# Designing a helical minibinder against MobC

A tryptophan sits near the end of one helix in our target site, its broad ring accompanied by a tyrosine in the adjoining loop. The target is the plasmid mobilization relaxosome protein MobC from Cyanophyceae, and the binder is a 67-residue miniprotein with two helices.

Target sequence: MPRKVQRTNTVAVRLTDDEKLDWDLKAHAAGLSISQLVRQAMERVRITNVGDRAIQIERTRQISKIGNNLNQIARWVNRYKTTANTVEVVTHLIAIEQALMALSEIKPKP

Starting binder: DLDDLDPEEIAEILKKFKKTFKKLGKKFKKLMKINKDLHDPLKVILKLIKRIIKRLDELIDEVLQQL

Backbone model:
Amino acid sequence: MPRKVQRTNTVAVRLTDDEKLDWDLKAHAAGLSISQLVRQAMERVRITNVGDRAIQIERTRQISKIGNNLNQIARWVNRYKTTANTVEVVTHLIAIEQALMALSEIKPKP
Amino acid sequence: DLDDLDPEEIAEILKKFKKTFKKLGKKFKKLMKINKDLHDPLKVILKLIKRIIKRLDELIDEVLQQL
Repeated sequence: MPRKVQRTNTVAVRLTDDEKLDWDLKAHAAGLSISQLVRQAMERVRITNVGDRAIQIERTRQISKIGNNLNQIARWVNRYKTTANTVEVVTHLIAIEQALMALSEIKPKP
Repeated sequence: DLDDLDPEEIAEILKKFKKTFKKLGKKFKKLMKINKDLHDPLKVILKLIKRIIKRLDELIDEVLQQL
């Protein structure tokens, strides 16, 4: 029997059949009850304002575009030191500029 | 889920991009010397790299001003 912790409140959640199966499998794999799994998950949740989360997602997306295009340019330079189709490099540079402009437009504002 | 990036973290990423662009500019300048046929296209590439570095500097300043 549990020793001491008194939990006197109940929260109910409706699940699809697929959600229920997924939760049961996760709890079983972890050796936890559903209640224990939910409590552990809630301890890790961070509450972010919806607008702030959308801003952070878009910032990360634009930073990833810059990195990906930059990696493509670096691969091109390392492979084609004396010959090249430079149109591909220009294309990546334009994509990077577009990502930088989009990143500068992402502002938390009224 | 995505981790929140604070302005200092964003600025450090942008500074790493700037450093990489400077290295690429050096490699493209070497290519211009070796290959005459690429001189004019690489000139355009170097102009674009210079403009990107300027925009990175501006964005780094803007991000840090949010502190």

All structures here are computed, so read every effect on binding as a prediction rather than a measurement.

At the start, the binder's first helix runs along the target from Arg59 to the region of that tryptophan, Trp76. Its second helix follows the target from Thr86 to Ser104. Every mutation below is in the binder, and each mutant is made from, and compared with, the best design so far.

## 1. p.Leu24Arg and p.Phe28Leu

With p.Leu24Arg and p.Phe28Leu, the binder is less likely to bind, by the model. Both residues lie in the first helix and originally touch the target's Ile73 and Val77, with Phe28 also reaching Trp76. The mutant cannot be placed with confidence, so its new contacts are unknown. A charge on this nonpolar patch and the loss of a ring are both plausible causes.

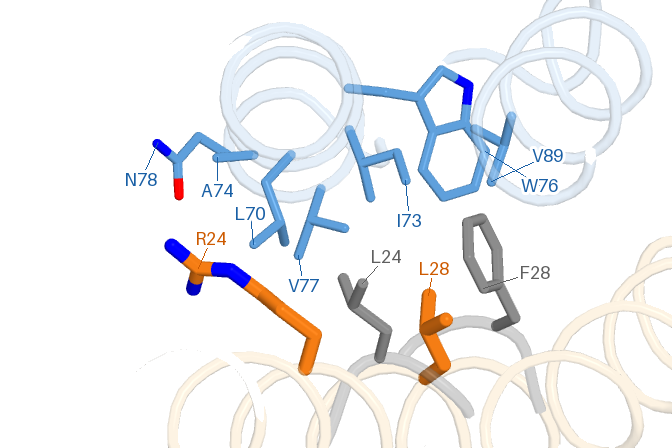
The p.Leu24Arg and p.Phe28Leu mutations near target Ile73, Trp76 and Val77, with old side chains gray, new ones orange and target residues blue. Each close-up shows one of several predicted models, with close polar atoms joined by dashes; the text counts only contacts that most of the models share.

## 2. p.Phe21Ile and p.Asn35Ser

The model rates p.Phe21Ile with p.Asn35Ser much less likely to bind and finds no reliable arrangement. Binder Phe21, in the first helix, spans target Leu70 and Ile96, which lie on different helices, whereas loop residue Asn35 only grazes target Thr83. Isoleucine may be too short to bridge the helices, though the pair does not isolate that effect.

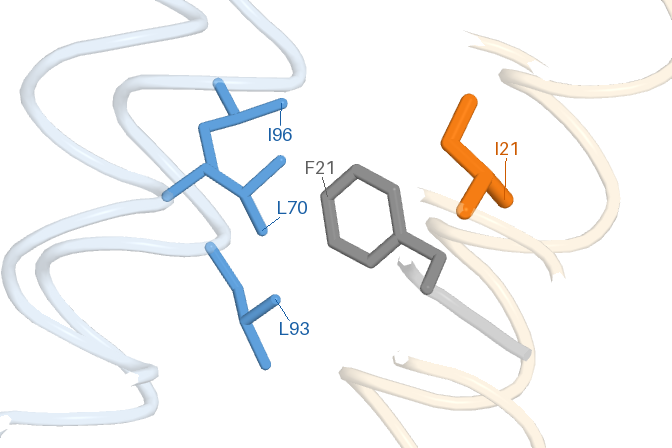
The p.Phe21Ile mutation, laid onto the earlier pose, with target Leu70, Leu93 and Ile96.

## 3. p.Phe21Tyr and p.Ile52Val

Combining p.Phe21Tyr and p.Ile52Val makes binding far less likely in the model, and the pose is uncertain. Tyrosine keeps the ring but brings a hydroxyl toward target Leu70 and Ile96. Valine shortens a second-helix side chain that rests against target Leu93 and Ile96. Either an unpaired polar group or a small cavity could disturb this hydrophobic center.

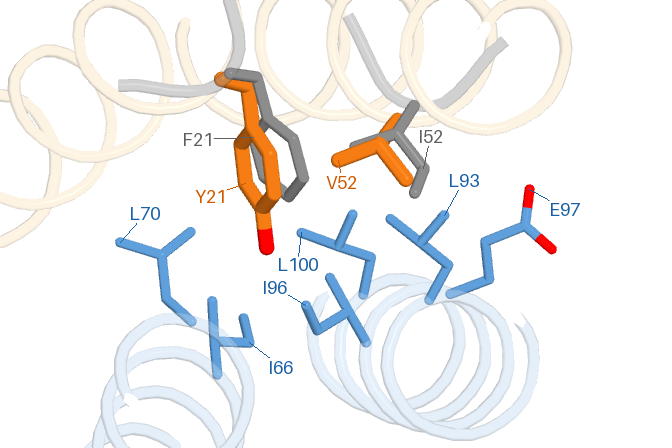
The p.Ile52Val and p.Phe21Tyr mutations near target Leu70, Leu93 and Ile96.

## 4. p.Phe21Val, p.Leu38Met and p.Leu42Phe

A mutant carrying p.Phe21Val, p.Leu38Met and p.Leu42Phe is, by the model, much less likely to bind. No dependable complex emerges. In the starting binder, loop residue Leu38 only brushes the target around Thr82 to Thr86, and Leu42 in the second helix has no consistent partner. Suspicion therefore falls on the loss of Phe21, although the other mutations could affect the binder's fold.

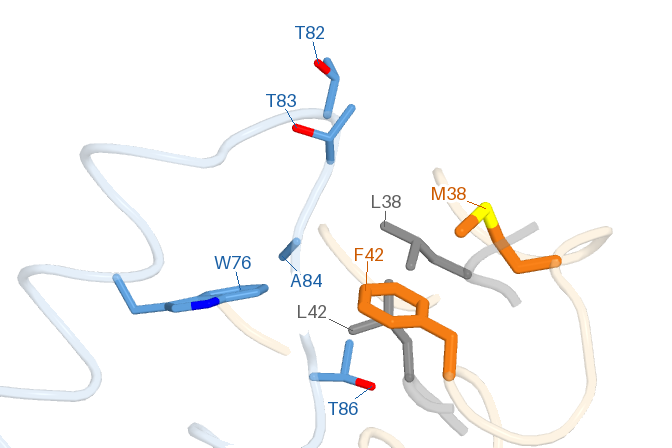
The p.Leu42Phe and p.Leu38Met mutations, laid onto the earlier pose, with target Trp76, Thr82, Thr83 and Thr86.

## 5. p.Asp4Gln, p.Ile10Trp and p.Arg51Leu

Together, p.Asp4Gln, p.Ile10Trp and p.Arg51Leu leave the binder far less likely to bind, according to the model, with its placement unresolved. Binder Asp4, in the opening loop, scarcely meets target Gln56, but Ile10 in the first helix lies against target Arg59, and Arg51 in the second forms a salt bridge with target Glu97. Leucine cannot keep that bridge, and tryptophan may be too bulky for its position.

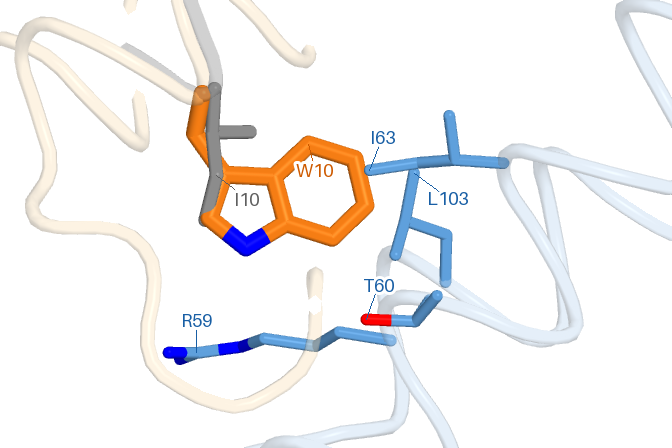
The p.Ile10Trp mutation, laid onto the earlier pose, with target Arg59, Thr60, Ile63 and Leu103.

## 6. p.Asp3Asn, p.Phe17Leu and p.Pro41Tyr

Binding becomes much less likely, by the model, with p.Asp3Asn, p.Phe17Leu and p.Pro41Tyr. Binder Asp3 is peripheral, Pro41 meets target Thr86 early in the second helix, and Phe17 in the first covers target Ile63, Ile66 and Gly67. Glycine leaves a hollow on a helix surface that a flat ring can cover, perhaps better than leucine does. Without a trustworthy pose, this remains a guess.

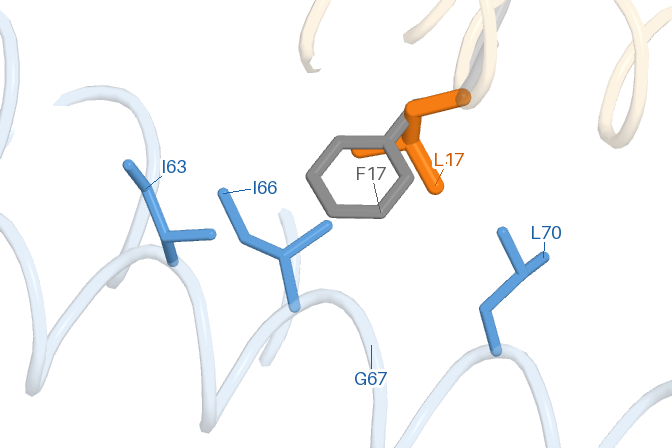
The p.Phe17Leu mutation, laid onto the earlier pose, with target Ile63, Ile66, Gly67 and Leu70.

## 7. p.Leu56Gln

On its own, p.Leu56Gln makes the binder far less likely to bind in the model. Binder Leu56, in the second helix, contacts target Leu100, and the mutant has no well-defined position on the target. Glutamine's long polar side chain may be awkward beside that leucine. Note that this result tests only one replacement.

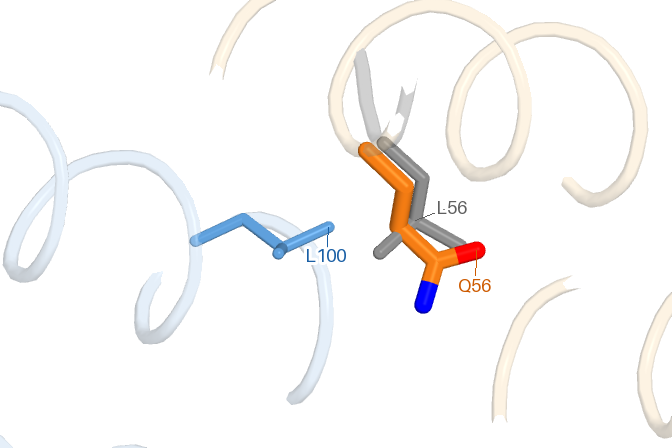
The p.Leu56Gln mutation beside target Leu100.

## 8. p.Leu24Asn

The single mutation p.Leu24Asn is less likely to bind, by the model, and yields no convincing pose. An amide replaces the hydrocarbon that lay against target Ile73 and Val77, whose side chains offer no hydrogen bonds. Taken with the arginine in mutant 1, this suggests that binder position 24 prefers a nonpolar residue.

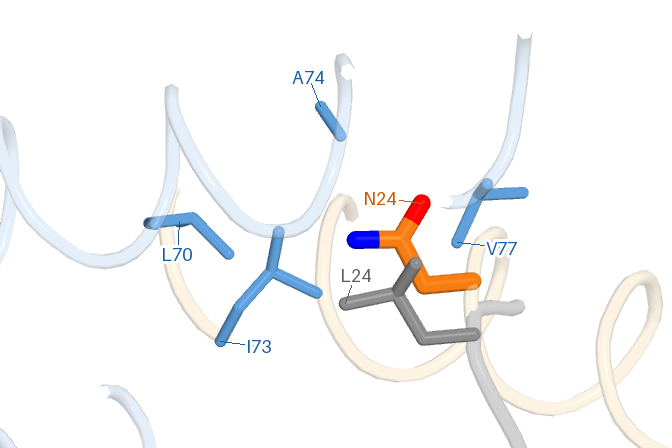
The p.Leu24Asn mutation with target Leu70, Ile73, Ala74 and Val77.

## 9. p.Pro41Tyr and p.Ile52Trp

Pairing p.Pro41Tyr with p.Ile52Trp gives a mutant that the model finds much less likely to bind and cannot position reliably. Large rings replace compact side chains opposite target Thr86 and opposite target Leu93 and Ile96, respectively. Crowding at either place could hold the second helix away from the target.

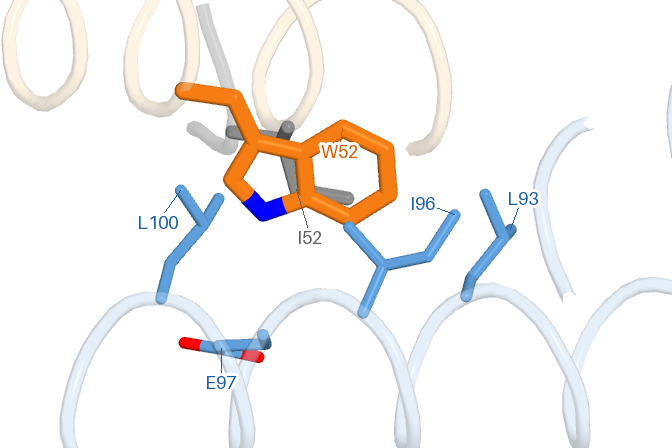
The p.Ile52Trp mutation with target Leu93, Ile96, Glu97 and Leu100.

## 10. p.Ile52Leu and p.Leu56Thr

With p.Ile52Leu and p.Leu56Thr, the binder is much more likely to bind, by the model. Binder Leu52 retains target Leu93 and Ile96 and adds Glu97, while Thr56 keeps only a glancing contact with target Leu100. Elsewhere, binder Phe17 gains target Leu70, Phe28 gains Val89, and Glu62 forms a hydrogen bond with Ser104, although binder Leu24 loses target Val77.

Leucine branches farther from the backbone than isoleucine, and threonine is smaller than either leucine or the glutamine of mutant 7. The pair may therefore let the helices seat better, but neither mutation can be credited alone. Both are carried forward.

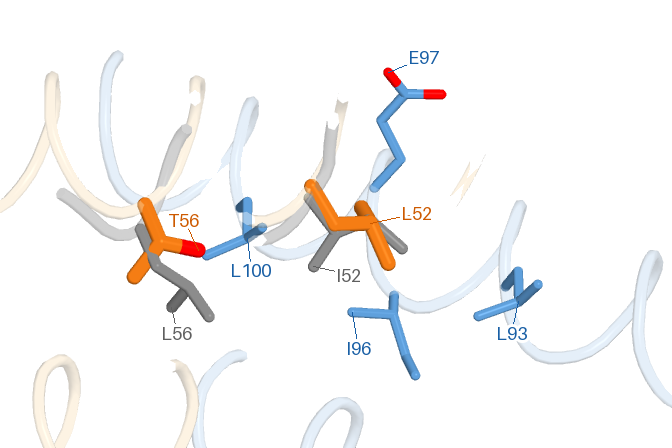
The p.Ile52Leu and p.Leu56Thr mutations with target Leu93, Ile96, Glu97 and Leu100.

## 11. p.Gln66Glu

Adding p.Gln66Glu makes binding more likely in the model. At the end of the binder's second helix, glutamine hardly reaches target Arg59. Glutamate forms a salt bridge with it and also contacts target Pro108, while binder Leu31 loses its contact with target Tyr80. Because the two side chains have nearly the same shape, the added charge is the probable cause. This becomes the best design so far.

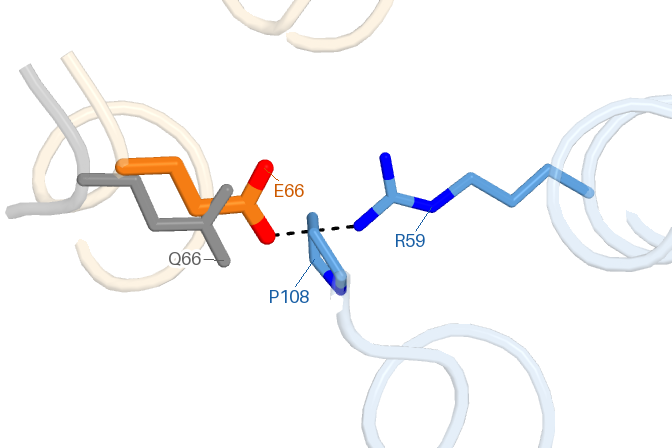
The p.Gln66Glu mutation with target Arg59 and Pro108.

## 12. p.Asp6Asn, p.Pro41Glu and p.Arg55Met

The model judges the combination of p.Asp6Asn, p.Pro41Glu and p.Arg55Met more likely to bind. Binder Asn6, in the opening loop, now skims target Arg46, and Glu41 keeps proline's contact with target Thr86. In the second helix, Met55 gives up arginine's salt bridge to target Glu97 and instead lies against Glu97 and Leu100. Binder Leu5 gains target Thr60, Leu31 regains Tyr80, and Asn35 forms a hydrogen bond with that tyrosine.

Nonpolar packing may repay the lost bridge, but the three contributions cannot be separated. All three mutations are kept.

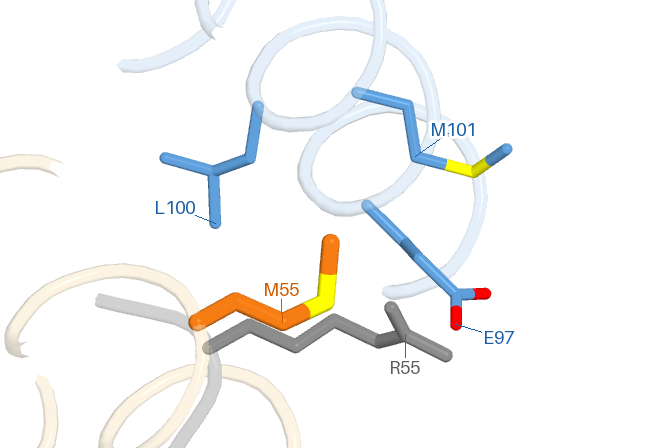
The p.Arg55Met mutation with target Glu97, Leu100 and Met101.

## 13. p.Ile10Phe

With p.Ile10Phe, the binder is about as likely to bind as before, by the model. The ring keeps isoleucine's contacts with target Arg59 and Ile63 and extends to Leu103. Binder Leu48 gains target Val90, but Leu5 loses Thr60 and Phe17 loses Gly67. The gains and losses appear to cancel, and Ile10 stays.

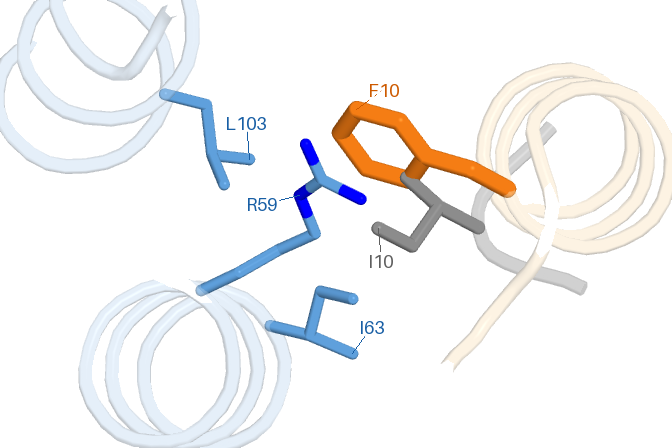
The p.Ile10Phe mutation with target Arg59, Ile63 and Leu103.

## 14. p.Phe21Leu, p.Leu52Arg and p.Leu67Glu

Introducing p.Phe21Leu, p.Leu52Arg and p.Leu67Glu makes the binder far less likely to bind, by the model. Binder Leu21 keeps target Leu70 but no longer reaches Ile96. Arg52 forms a salt bridge with target Glu97 and a hydrogen bond to the backbone of Leu93, yet abandons Ile96 and Leu100. The binder's last residue has no stable contact in either form.

The binder also shifts, separating its Leu5, Asn35 and Ile45 from target Thr60, Tyr80 and Leu93, respectively. New polar bonds apparently do not make up for the lost central packing.

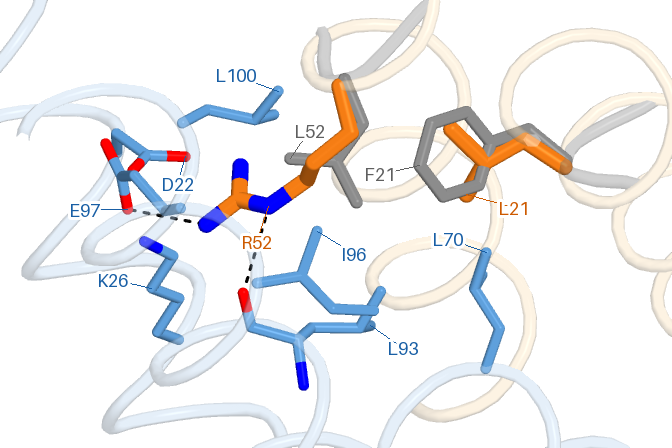
The p.Leu52Arg and p.Phe21Leu mutations, with the old binder laid onto the new pose, near target Leu70, Leu93, Ile96 and Glu97.

## 15. p.Asp3Gly and p.Lys27Ala

A binder with p.Asp3Gly and p.Lys27Ala is less likely to bind, according to the model. Binder Gly3 makes a backbone hydrogen bond to target Thr60, where aspartate had no lasting contact, and binder Leu38 gains target Tyr80. In the first helix, however, Ala27 loses lysine's contact with target Val77. The hydrocarbon part of lysine may be useful cover for that valine, or glycine may loosen the opening loop.

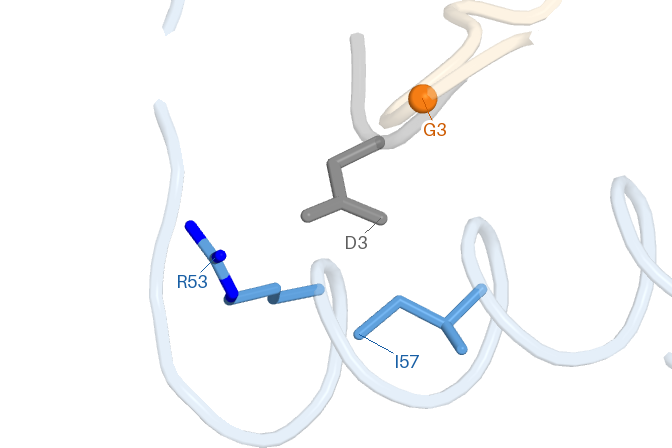
The p.Asp3Gly mutation with target Arg53 and Ile57.

## 16. p.Leu31Ile and p.Leu48Met

The model finds p.Leu31Ile with p.Leu48Met about as likely to bind as the best design so far. Binder Ile31 preserves the first helix's contact with target Tyr80, while Met48 in the second keeps target Leu93 and adds Val90. These conservative hydrophobic swaps seem to be tolerated, and neither is retained.

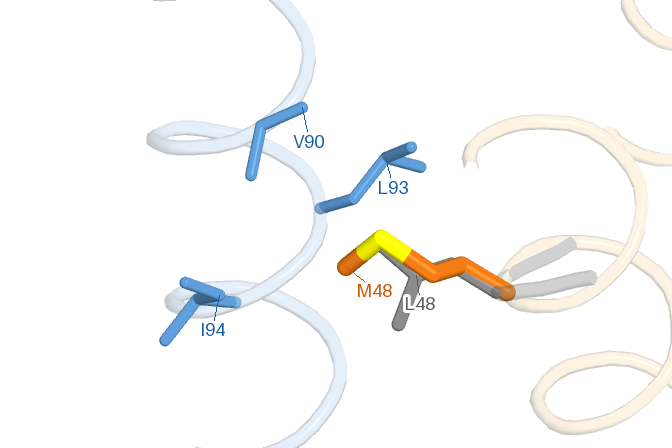
The p.Leu48Met mutation with target Val90, Leu93 and Ile94.

## The resulting design

Mutant 12 is the best overall, carrying p.Asp6Asn, p.Pro41Glu, p.Ile52Leu, p.Arg55Met, p.Leu56Thr and p.Gln66Glu. By the model, it is much more likely to bind than the starting design, and its interface is predicted with confidence.

Final binder: DLDDLNPEEIAEILKKFKKTFKKLGKKFKKLMKINKDLHDELKVILKLIKRLIKMTDELIDEVLQEL

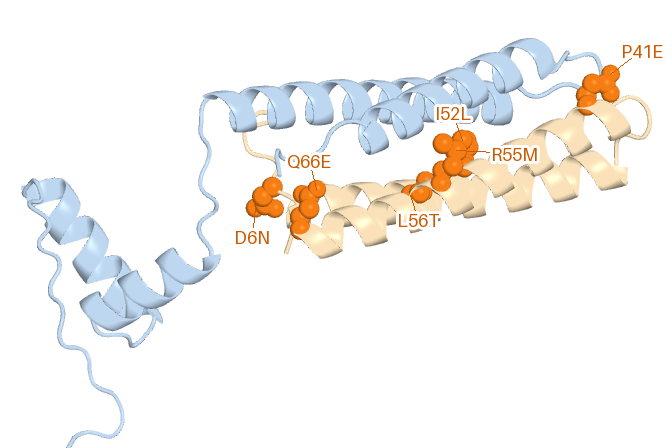
The final complex, with the target pale blue, the binder pale orange and side chains that differ from the start as orange spheres.

## What this target wants from a binder

The predictions favor a continuous hydrophobic face. On the binder's first helix, Phe17 covers the target from Ile63 to Leu70, Phe21 bridges Leu70 and Ile96, and Phe28 meets Ile73, Trp76, Val77 and Val89. Every mutant replacing one of these rings fares worse, though each carries other mutations too. Binder position 24 appears to need a nonpolar side chain against target Ile73, and position 27 may benefit from one long enough to reach Val77.

On the second helix, the model favors medium-sized nonpolar residues: binder Ile45, Leu48 and Ile49 around target Leu93, and Leu52 and Met55 near Leu100, accompanied by a compact Thr56. Charged partners suit the edges, where binder Arg51 pairs with target Glu97, Glu62 with Lys107, and Glu66 with Arg59.

The predictions argue against asparagine or arginine at binder position 24 and glutamine at 56. Less directly, they argue against shrinking, greatly enlarging or charging position 52, and against tyrosine at 41. An extra contact does not by itself improve predicted binding, so the favored designs keep the central packing while adding complementary charge at the rim.